A methionine sat at the centre of the site, on a helix with aspartates toward one end and alanines toward the other. Beside it ran a strand bearing an arginine. The target was an SDR family NAD(P)-dependent oxidoreductase from Enterobacteriaceae, possibly just one domain of it.

Target sequence: MKLDLTGKVAVVSGSTSGIGQGIAAGLAKAGATVVVVGRKQRGVDDSMAAIATQTPTASLRGVVADLSTEDGVAALIAAVPT

Starting nanobody: QVQLQESGGGSVQPGGSLTLSCAASGYTSNIIFMGWFRQAPGKENEGVAAIYSSNGKKTYADSVKGRFTISRDNAKDTVYLRMNSLKPEDTAIYYCASLNRLTDPYDYKQYWGQGTQVTVSS

Predicted starting complex, target first:
Amino acid sequence: MKLDLTGKVAVVSGSTSGIGQGIAAGLAKAGATVVVVGRKQRGVDDSMAAIATQTPTASLRGVVADLSTEDGVAALIAAVPT
Amino acid sequence: QVQLQESGGGSVQPGGSLTLSCAASGYTSNIIFMGWFRQAPGKENEGVAAIYSSNGKKTYADSVKGRFTISRDNAKDTVYLRMNSLKPEDTAIYYCASLNRLTDPYDYKQYWGQGTQVTVSS
Repeated sequence: MKLDLTGKVAVVSGSTSGIGQGIAAGLAKAGATVVVVGRKQRGVDDSMAAIATQTPTASLRGVVADLSTEDGVAALIAAVPT
Repeated sequence: QVQLQESGGGSVQPGGSLTLSCAASGYTSNIIFMGWFRQAPGKENEGVAAIYSSNGKKTYADSVKGRFTISRDNAKDTVYLRMNSLKPEDTAIYYCASLNRLTDPYDYKQYWGQGTQVTVSS
């Protein structure tokens, strides 16, 4: 059975590594949009790079946000596709 | 959008050397990294080497560490992969790729070249 997650959204931390990066890449390969959130641009970009090396046609979004703040939560919400 | 053009592939005997190049053109100001991937027949696509635009960080697959070197021409949007001590296991199609942050402030997109064949045979 082929998993088809087109139209679904997965939110992952920019600090995800190892098995978590593999899961995110698998979700992206199945068609999900993967949204990476982290406090620093480098962390978001590094996580994007790790996912993108495994899933060449992935739908990827990234947001630099501090989720302990109202502005950070608002930024994440704005990054999630409708 | 970005176009990537690889060159430098070919055939070489084991122990030989090749240098691949990849020129990026188009909207290149938002490149996050450029790198090289390879796919051998019957195998999964694997990352070989990458160089990050923000700080020049270089990453390598364990299988190529000490033999391959990625570098960037600071005056151009061009990266190089110098491959030394080539082995038959290095035979693959090599792809240049980039990850770009798009002008939609949250979108990222991966771009790929057409690929260049590297063959290492005795």

Every structure here was predicted, and every verdict on binding came from scoring those models, with nothing measured. Numbering runs sequentially along each chain, without an antibody scheme.

Initially, the binder's CDR1 and CDR2 faced the helix, while CDR3 spanned helix and strand, covering that methionine, target Met48. Each mutant was compared with the parent sequence, the best design up to that point.

## Mutant 1

Ile32→Glu changed a CDR1 residue that rested against target Asp45. The mutant was far inferior by the score. No reliable binding pose emerged, plausibly because the edit put one negative charge beside another.

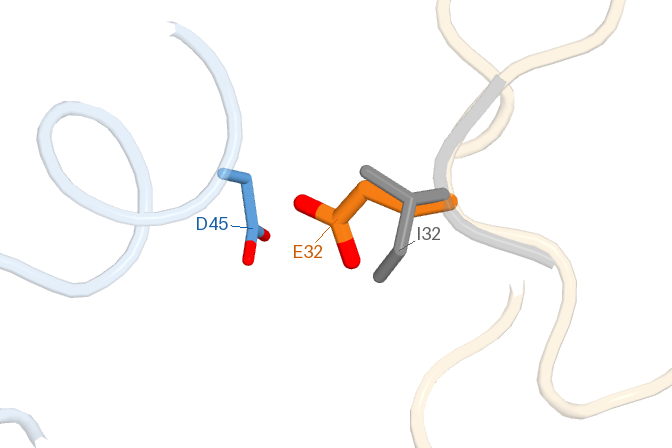
Ile32→Glu is laid onto the parent's pose near target Asp45, with the old side chain gray, the new one orange and the target blue. These views use one predicted model apiece and draw its polar contacts as dashes; the discussion ignores those that don't recur across predictions.

## Mutant 2

Thr103→Leu + Gln110→Leu altered CDR3. Thr103 had no consistent target contact, while Gln110 touched target Ala52 and hydrogen-bonded to its backbone. The pair was predicted to boost binding, and both edits were kept.

Leu103 still had no steady partner, and Leu110 now met target Pro56. Binder Leu99 gained target Ala49, while binder Tyr52 lost target Asp46. A nonpolar match with the proline may have helped, but neither edit was tested alone.

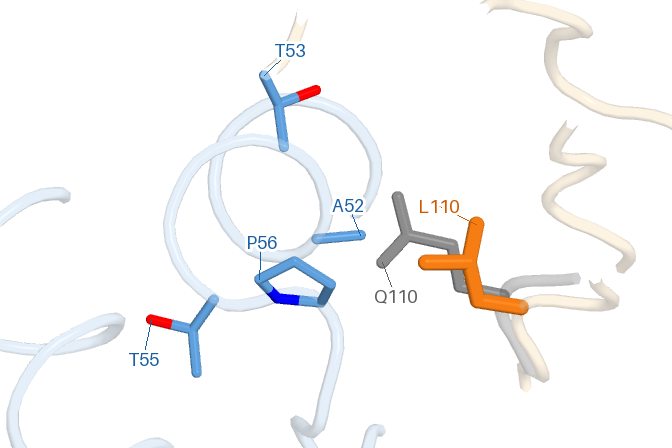
Gln110→Leu is shown with target Ala52, Thr53, Thr55 and Pro56.

## Mutant 3

Next came Asn55→Trp + Asp107→Lys + Tyr108→Met. Asn55 touched target Arg42, and Asp107 formed a salt bridge with target Arg61. Tyr108 lay across target Met48, Arg61 and Gly62, hydrogen-bonded to Gln41 and Asp45, and paired backbones with Leu60.

These edits were predicted to diminish binding greatly, and the binder could not be placed with confidence. Charge repulsion at target Arg61 and loss of the tyrosine were both plausible causes.

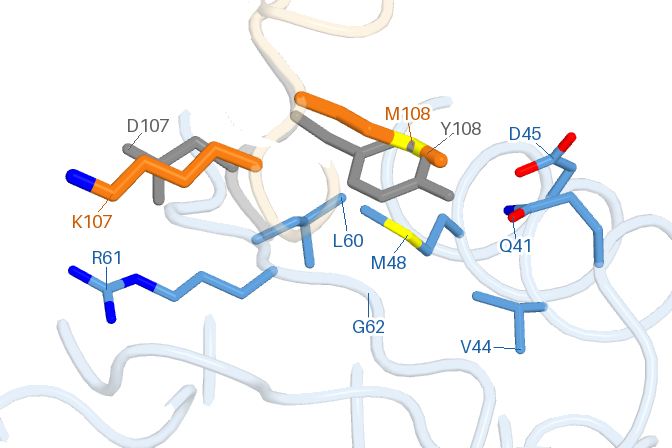
Tyr108→Met + Asp107→Lys appear with target Gln41, Asp45, Met48 and Arg61.

## Mutant 4

Tyr108→His changed only the tyrosine spanning the target's helix and strand. By the score, it was far inferior. There was no dependable pose; histidine probably lacked the reach to cover target Met48 while bonding to Gln41 and Asp45.

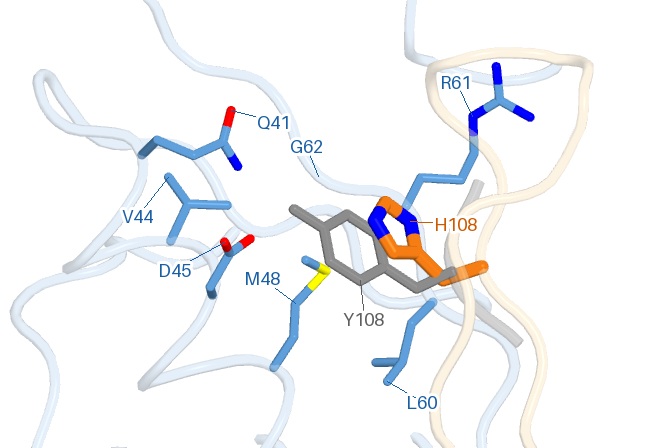
Tyr108→His is shown among target Gln41, Asp45, Met48 and Leu60.

## Mutant 5

Arg101→Lys replaced a CDR3 residue that touched target Gln41 and formed a salt bridge with Asp45. The swap was predicted to diminish binding.

Lysine hydrogen-bonded to target Gln41 but made no salt bridge, and binder Leu99 lost target Ala52. Charge alone seemed insufficient: arginine's longer, forked side chain may have reached the carboxylate better.

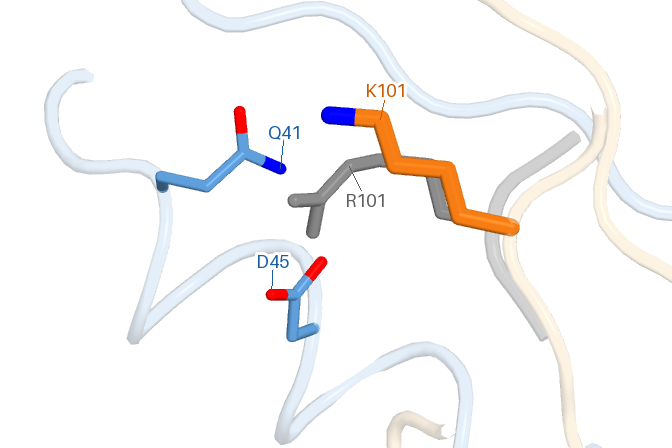
Arg101→Lys appears beside target Gln41 and Asp45.

## Mutant 6

Tyr108→Phe + Leu110→Asn removed the hydroxyl facing target Gln41 and Asp45 and replaced the leucine on target Pro56. This mutant proved far inferior by the score, with no convincing docked arrangement. Lost hydrogen bonds, lost nonpolar contact or both could have been responsible.

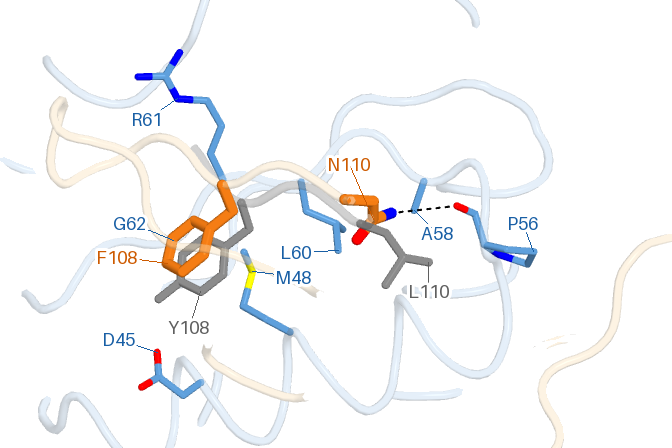
Tyr108→Phe + Leu110→Asn are drawn with target Asp45, Met48, Pro56 and Arg61.

## Mutant 7

Ile32→Phe + Tyr106→Asn + Tyr108→Leu involved two loops. Ile32 and Tyr108 both contacted target Asp45. Tyr106 lay against target Arg61, Val63, Ala78 and Ala79 and paired backbones with Gly62.

Predicted binding was sharply diminished. Without a trustworthy pose, the blame could not be divided, although replacing Tyr108 was again a suspect.

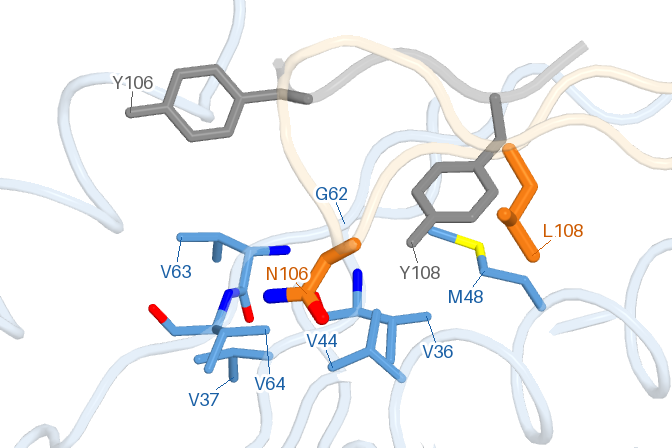
Tyr108→Leu + Tyr106→Asn are laid onto the parent's pose near target Val44, Met48, Gly62 and Val63.

## Mutant 8

Leu110→Tyr enlarged the residue touching target Pro56. It was superior by the score and entered the parent sequence.

The tyrosine hydrogen-bonded to the backbones of target Ala52 and Thr55 and contacted Ala52, Pro56, Thr57, Ala58 and Leu60. Binder Phe33 and Phe37 gained contacts nearby, while binder Asn55, Leu99 and Tyr106 lost some. The ring probably helped by fitting against the loop after the helix.

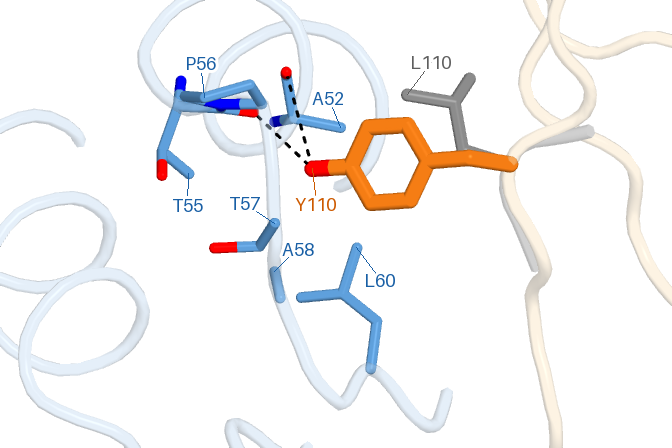
Leu110→Tyr is shown with target Ala52, Thr55, Pro56, Thr57, Ala58 and Leu60.

## Mutant 9

Ser54→Thr + Tyr108→Phe added a methyl and removed a hydroxyl. Ser54, in CDR2, touched target Arg42 and hydrogen-bonded to Asp46; Tyr108 bonded to target Gln41 and Asp45. Together they were predicted to diminish binding severely. No pose was credible, and the missing hydroxyl was a likely contributor, though not isolated.

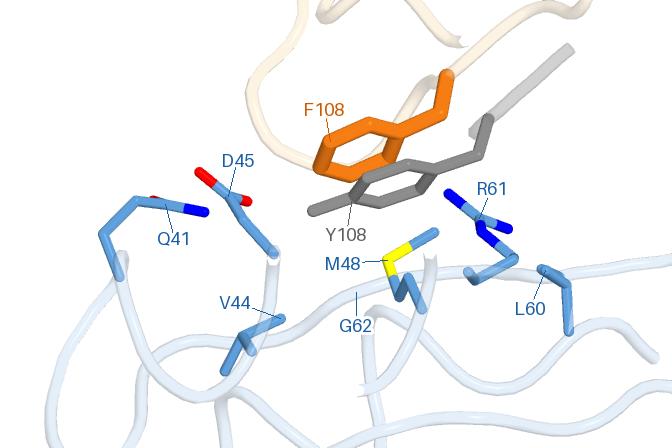
Tyr108→Phe appears with target Gln41, Asp45, Met48 and Arg61.

## Mutant 10

Tyr106→Arg + Tyr110→Leu replaced one ring lying on target Arg61, Val63 and Ala79, and another on the loop around target Pro56. The result was inferior by the score.

Arg106 kept the backbone bond to target Gly62 but brought positive charge close to Arg61, while Leu110 touched only target Pro56. Repulsion and reduced loop contact may have outweighed a new salt bridge from binder Asp104 to target Arg61.

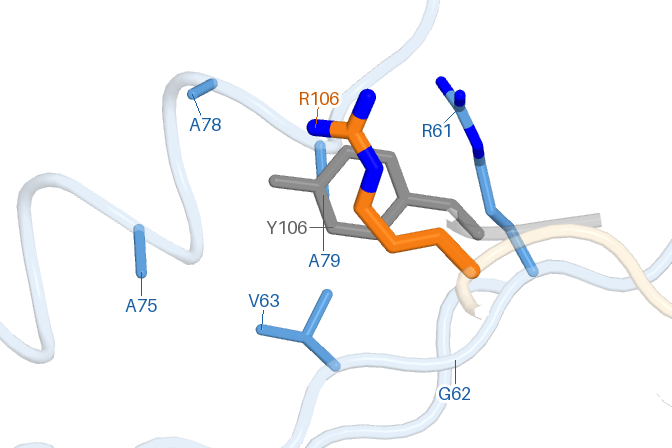
Tyr106→Arg is drawn with target Arg61, Gly62, Val63 and Ala79.

## Mutant 11

Phe33→Trp + Ala50→Val added bulk facing the helix. Phe33 touched target Ala49, Ala52 and Thr53, and binder Ala50 also met that threonine. The edits were predicted to diminish binding drastically. The modelling settled on no clear pose, perhaps because of crowding.

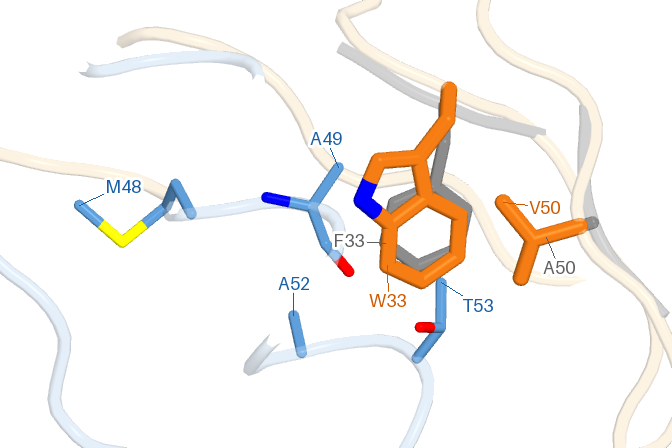
Phe33→Trp + Ala50→Val are laid onto the parent's pose beside target Met48, Ala49, Ala52 and Thr53.

## Mutant 12

Tyr108→Phe + Tyr110→Gln changed the tyrosines bonded, respectively, to target Gln41 and Asp45 and to the backbones of target Ala52 and Thr55. By the score, the mutant was far inferior.

Phe108 retained contact with target Met48 and the backbone pairing with Leu60, but lost both side-chain hydrogen bonds. Gln110 bonded to the backbones of target Ala52 and Ala58 yet covered less of the loop. The hydroxyl at 108 again looked important, although either edit could have contributed.

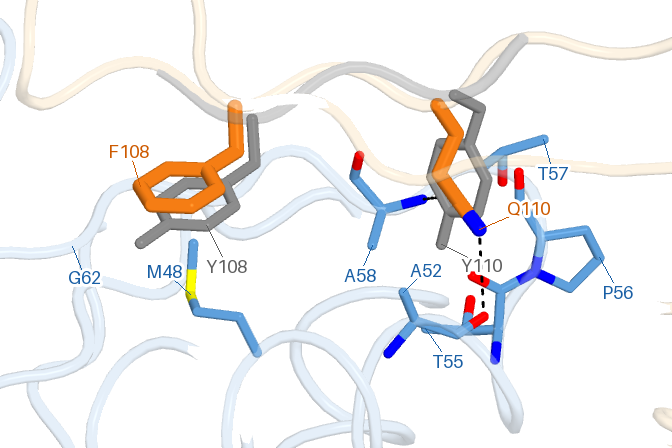
Tyr108→Phe + Tyr110→Gln appear with target Met48, Ala52, Pro56 and Ala58.

## Mutant 13

Phe33→Val shrank the side chain resting on target Ala49, Ala52 and Thr53. It was predicted to diminish binding. Valine reached only target Ala49, and binder Phe37 lost target Thr55, suggesting that reduced coverage was costly in this parent sequence.

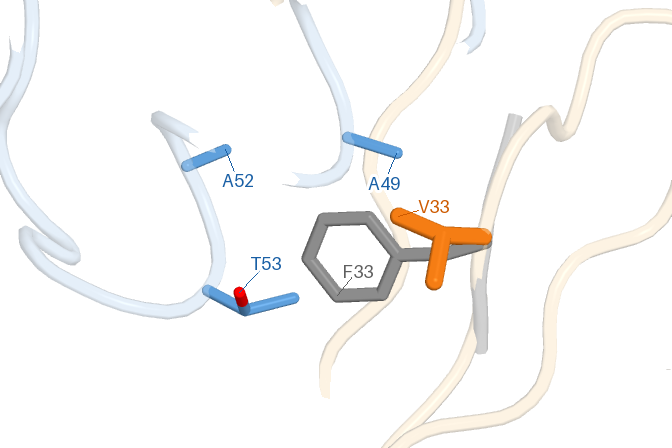
Phe33→Val is shown against target Ala49, Ala52 and Thr53.

## Mutant 14

Ile32→Val trimmed the residue beside target Asp45. This mutant was superior by the score and became the parent sequence. Valine touched both target Asp45 and Ala49, and binder Tyr108 regained target Gly62. The smaller group may have allowed a closer fit.

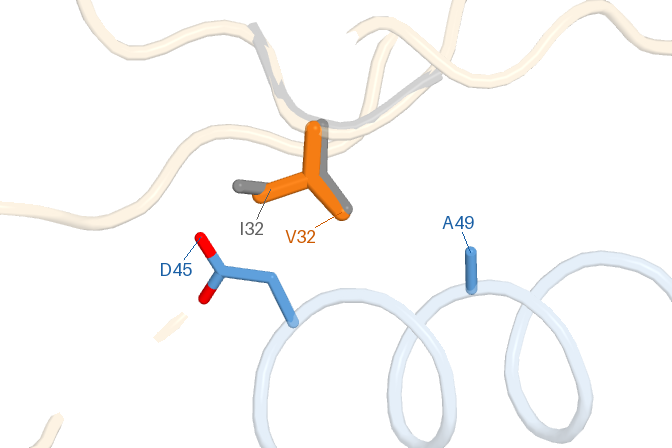
Ile32→Val appears beside target Asp45 and Ala49.

## Mutant 15

Phe33→Leu + Tyr106→His + Tyr110→Ser replaced the rings on the target's helix, strand and loop, respectively. The combination was predicted to diminish binding greatly.

Leu33 lost target Ala52. His106 kept the backbone bond to target Gly62 but lost Arg61, and Ser110 made only a hydrogen bond to the backbone of target Pro56. Thinner packing across the site was the likely cause.

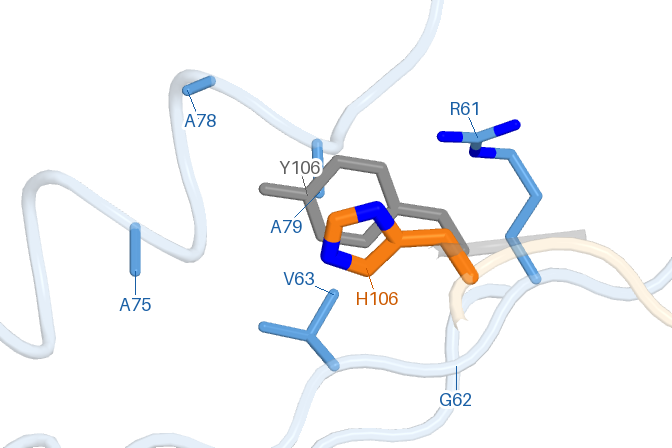
Tyr106→His is drawn with target Arg61, Gly62, Val63 and Ala79.

## Mutant 16

Phe33→Val + Pro105→Ser + Tyr110→Met altered CDR1 and CDR3. Phe33 lay on the target helix and Tyr110 on the adjoining loop, while Pro105 had no stable contact. The mutant was superior by the score, and all three edits were kept.

Val33 touched only target Ala49, Met110 met target Ala52 and Pro56, and Ser105 found no steady partner. These reduced contacts did not explain the gain, especially as Phe33→Val alone had been inferior. Removing proline might have let CDR3 settle differently, but no mutant isolated that edit.

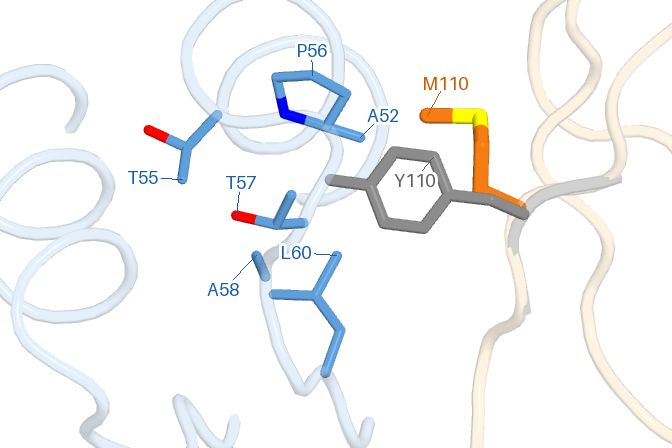
Tyr110→Met is shown with target Ala52, Thr55, Pro56 and Leu60.

## What this target wanted

Mutant 16 was the best overall, far superior to the start by the score, with a confidently predicted interface. It carried Ile32→Val + Phe33→Val + Thr103→Leu + Pro105→Ser + Gln110→Met.

Final sequence: QVQLQESGGGSVQPGGSLTLSCAASGYTSNIVVMGWFRQAPGKENEGVAAIYSSNGKKTYADSVKGRFTISRDNAKDTVYLRMNSLKPEDTAIYYCASLNRLLDSYDYKMYWGQGTQVTVSS

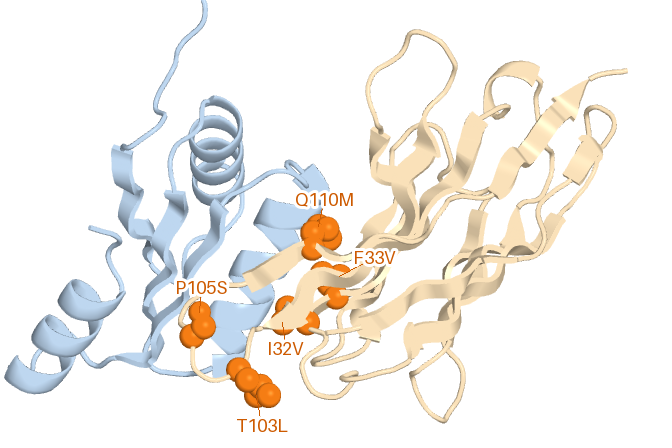
The final complex shows the target in pale blue and the binder in pale orange, with side chains that differ from the start as orange spheres.

The predictions favored an interface built on CDR3. Above all, they favored tyrosine at 108, with its ring on target Met48 and its hydroxyl toward Gln41 and Asp45. Every mutant lacking it was far inferior, though only histidine was tested alone. Arginine was preferred to lysine at 101, opposite target Asp45. Binder Tyr106 and Asp107 appeared to suit the strand around target Arg61, on evidence from combined edits only.

Near the helix's alanines and the following loop, the predictions favored largely nonpolar side chains: valine at binder position 32, and tyrosine or, in the final combination, methionine at 110. Position 33 took phenylalanine or valine depending on the accompanying edits. The models argued against negative charge beside target Asp45 and, less directly, against positive charge beside target Arg61 or extra bulk at binder positions 33 and 50 together.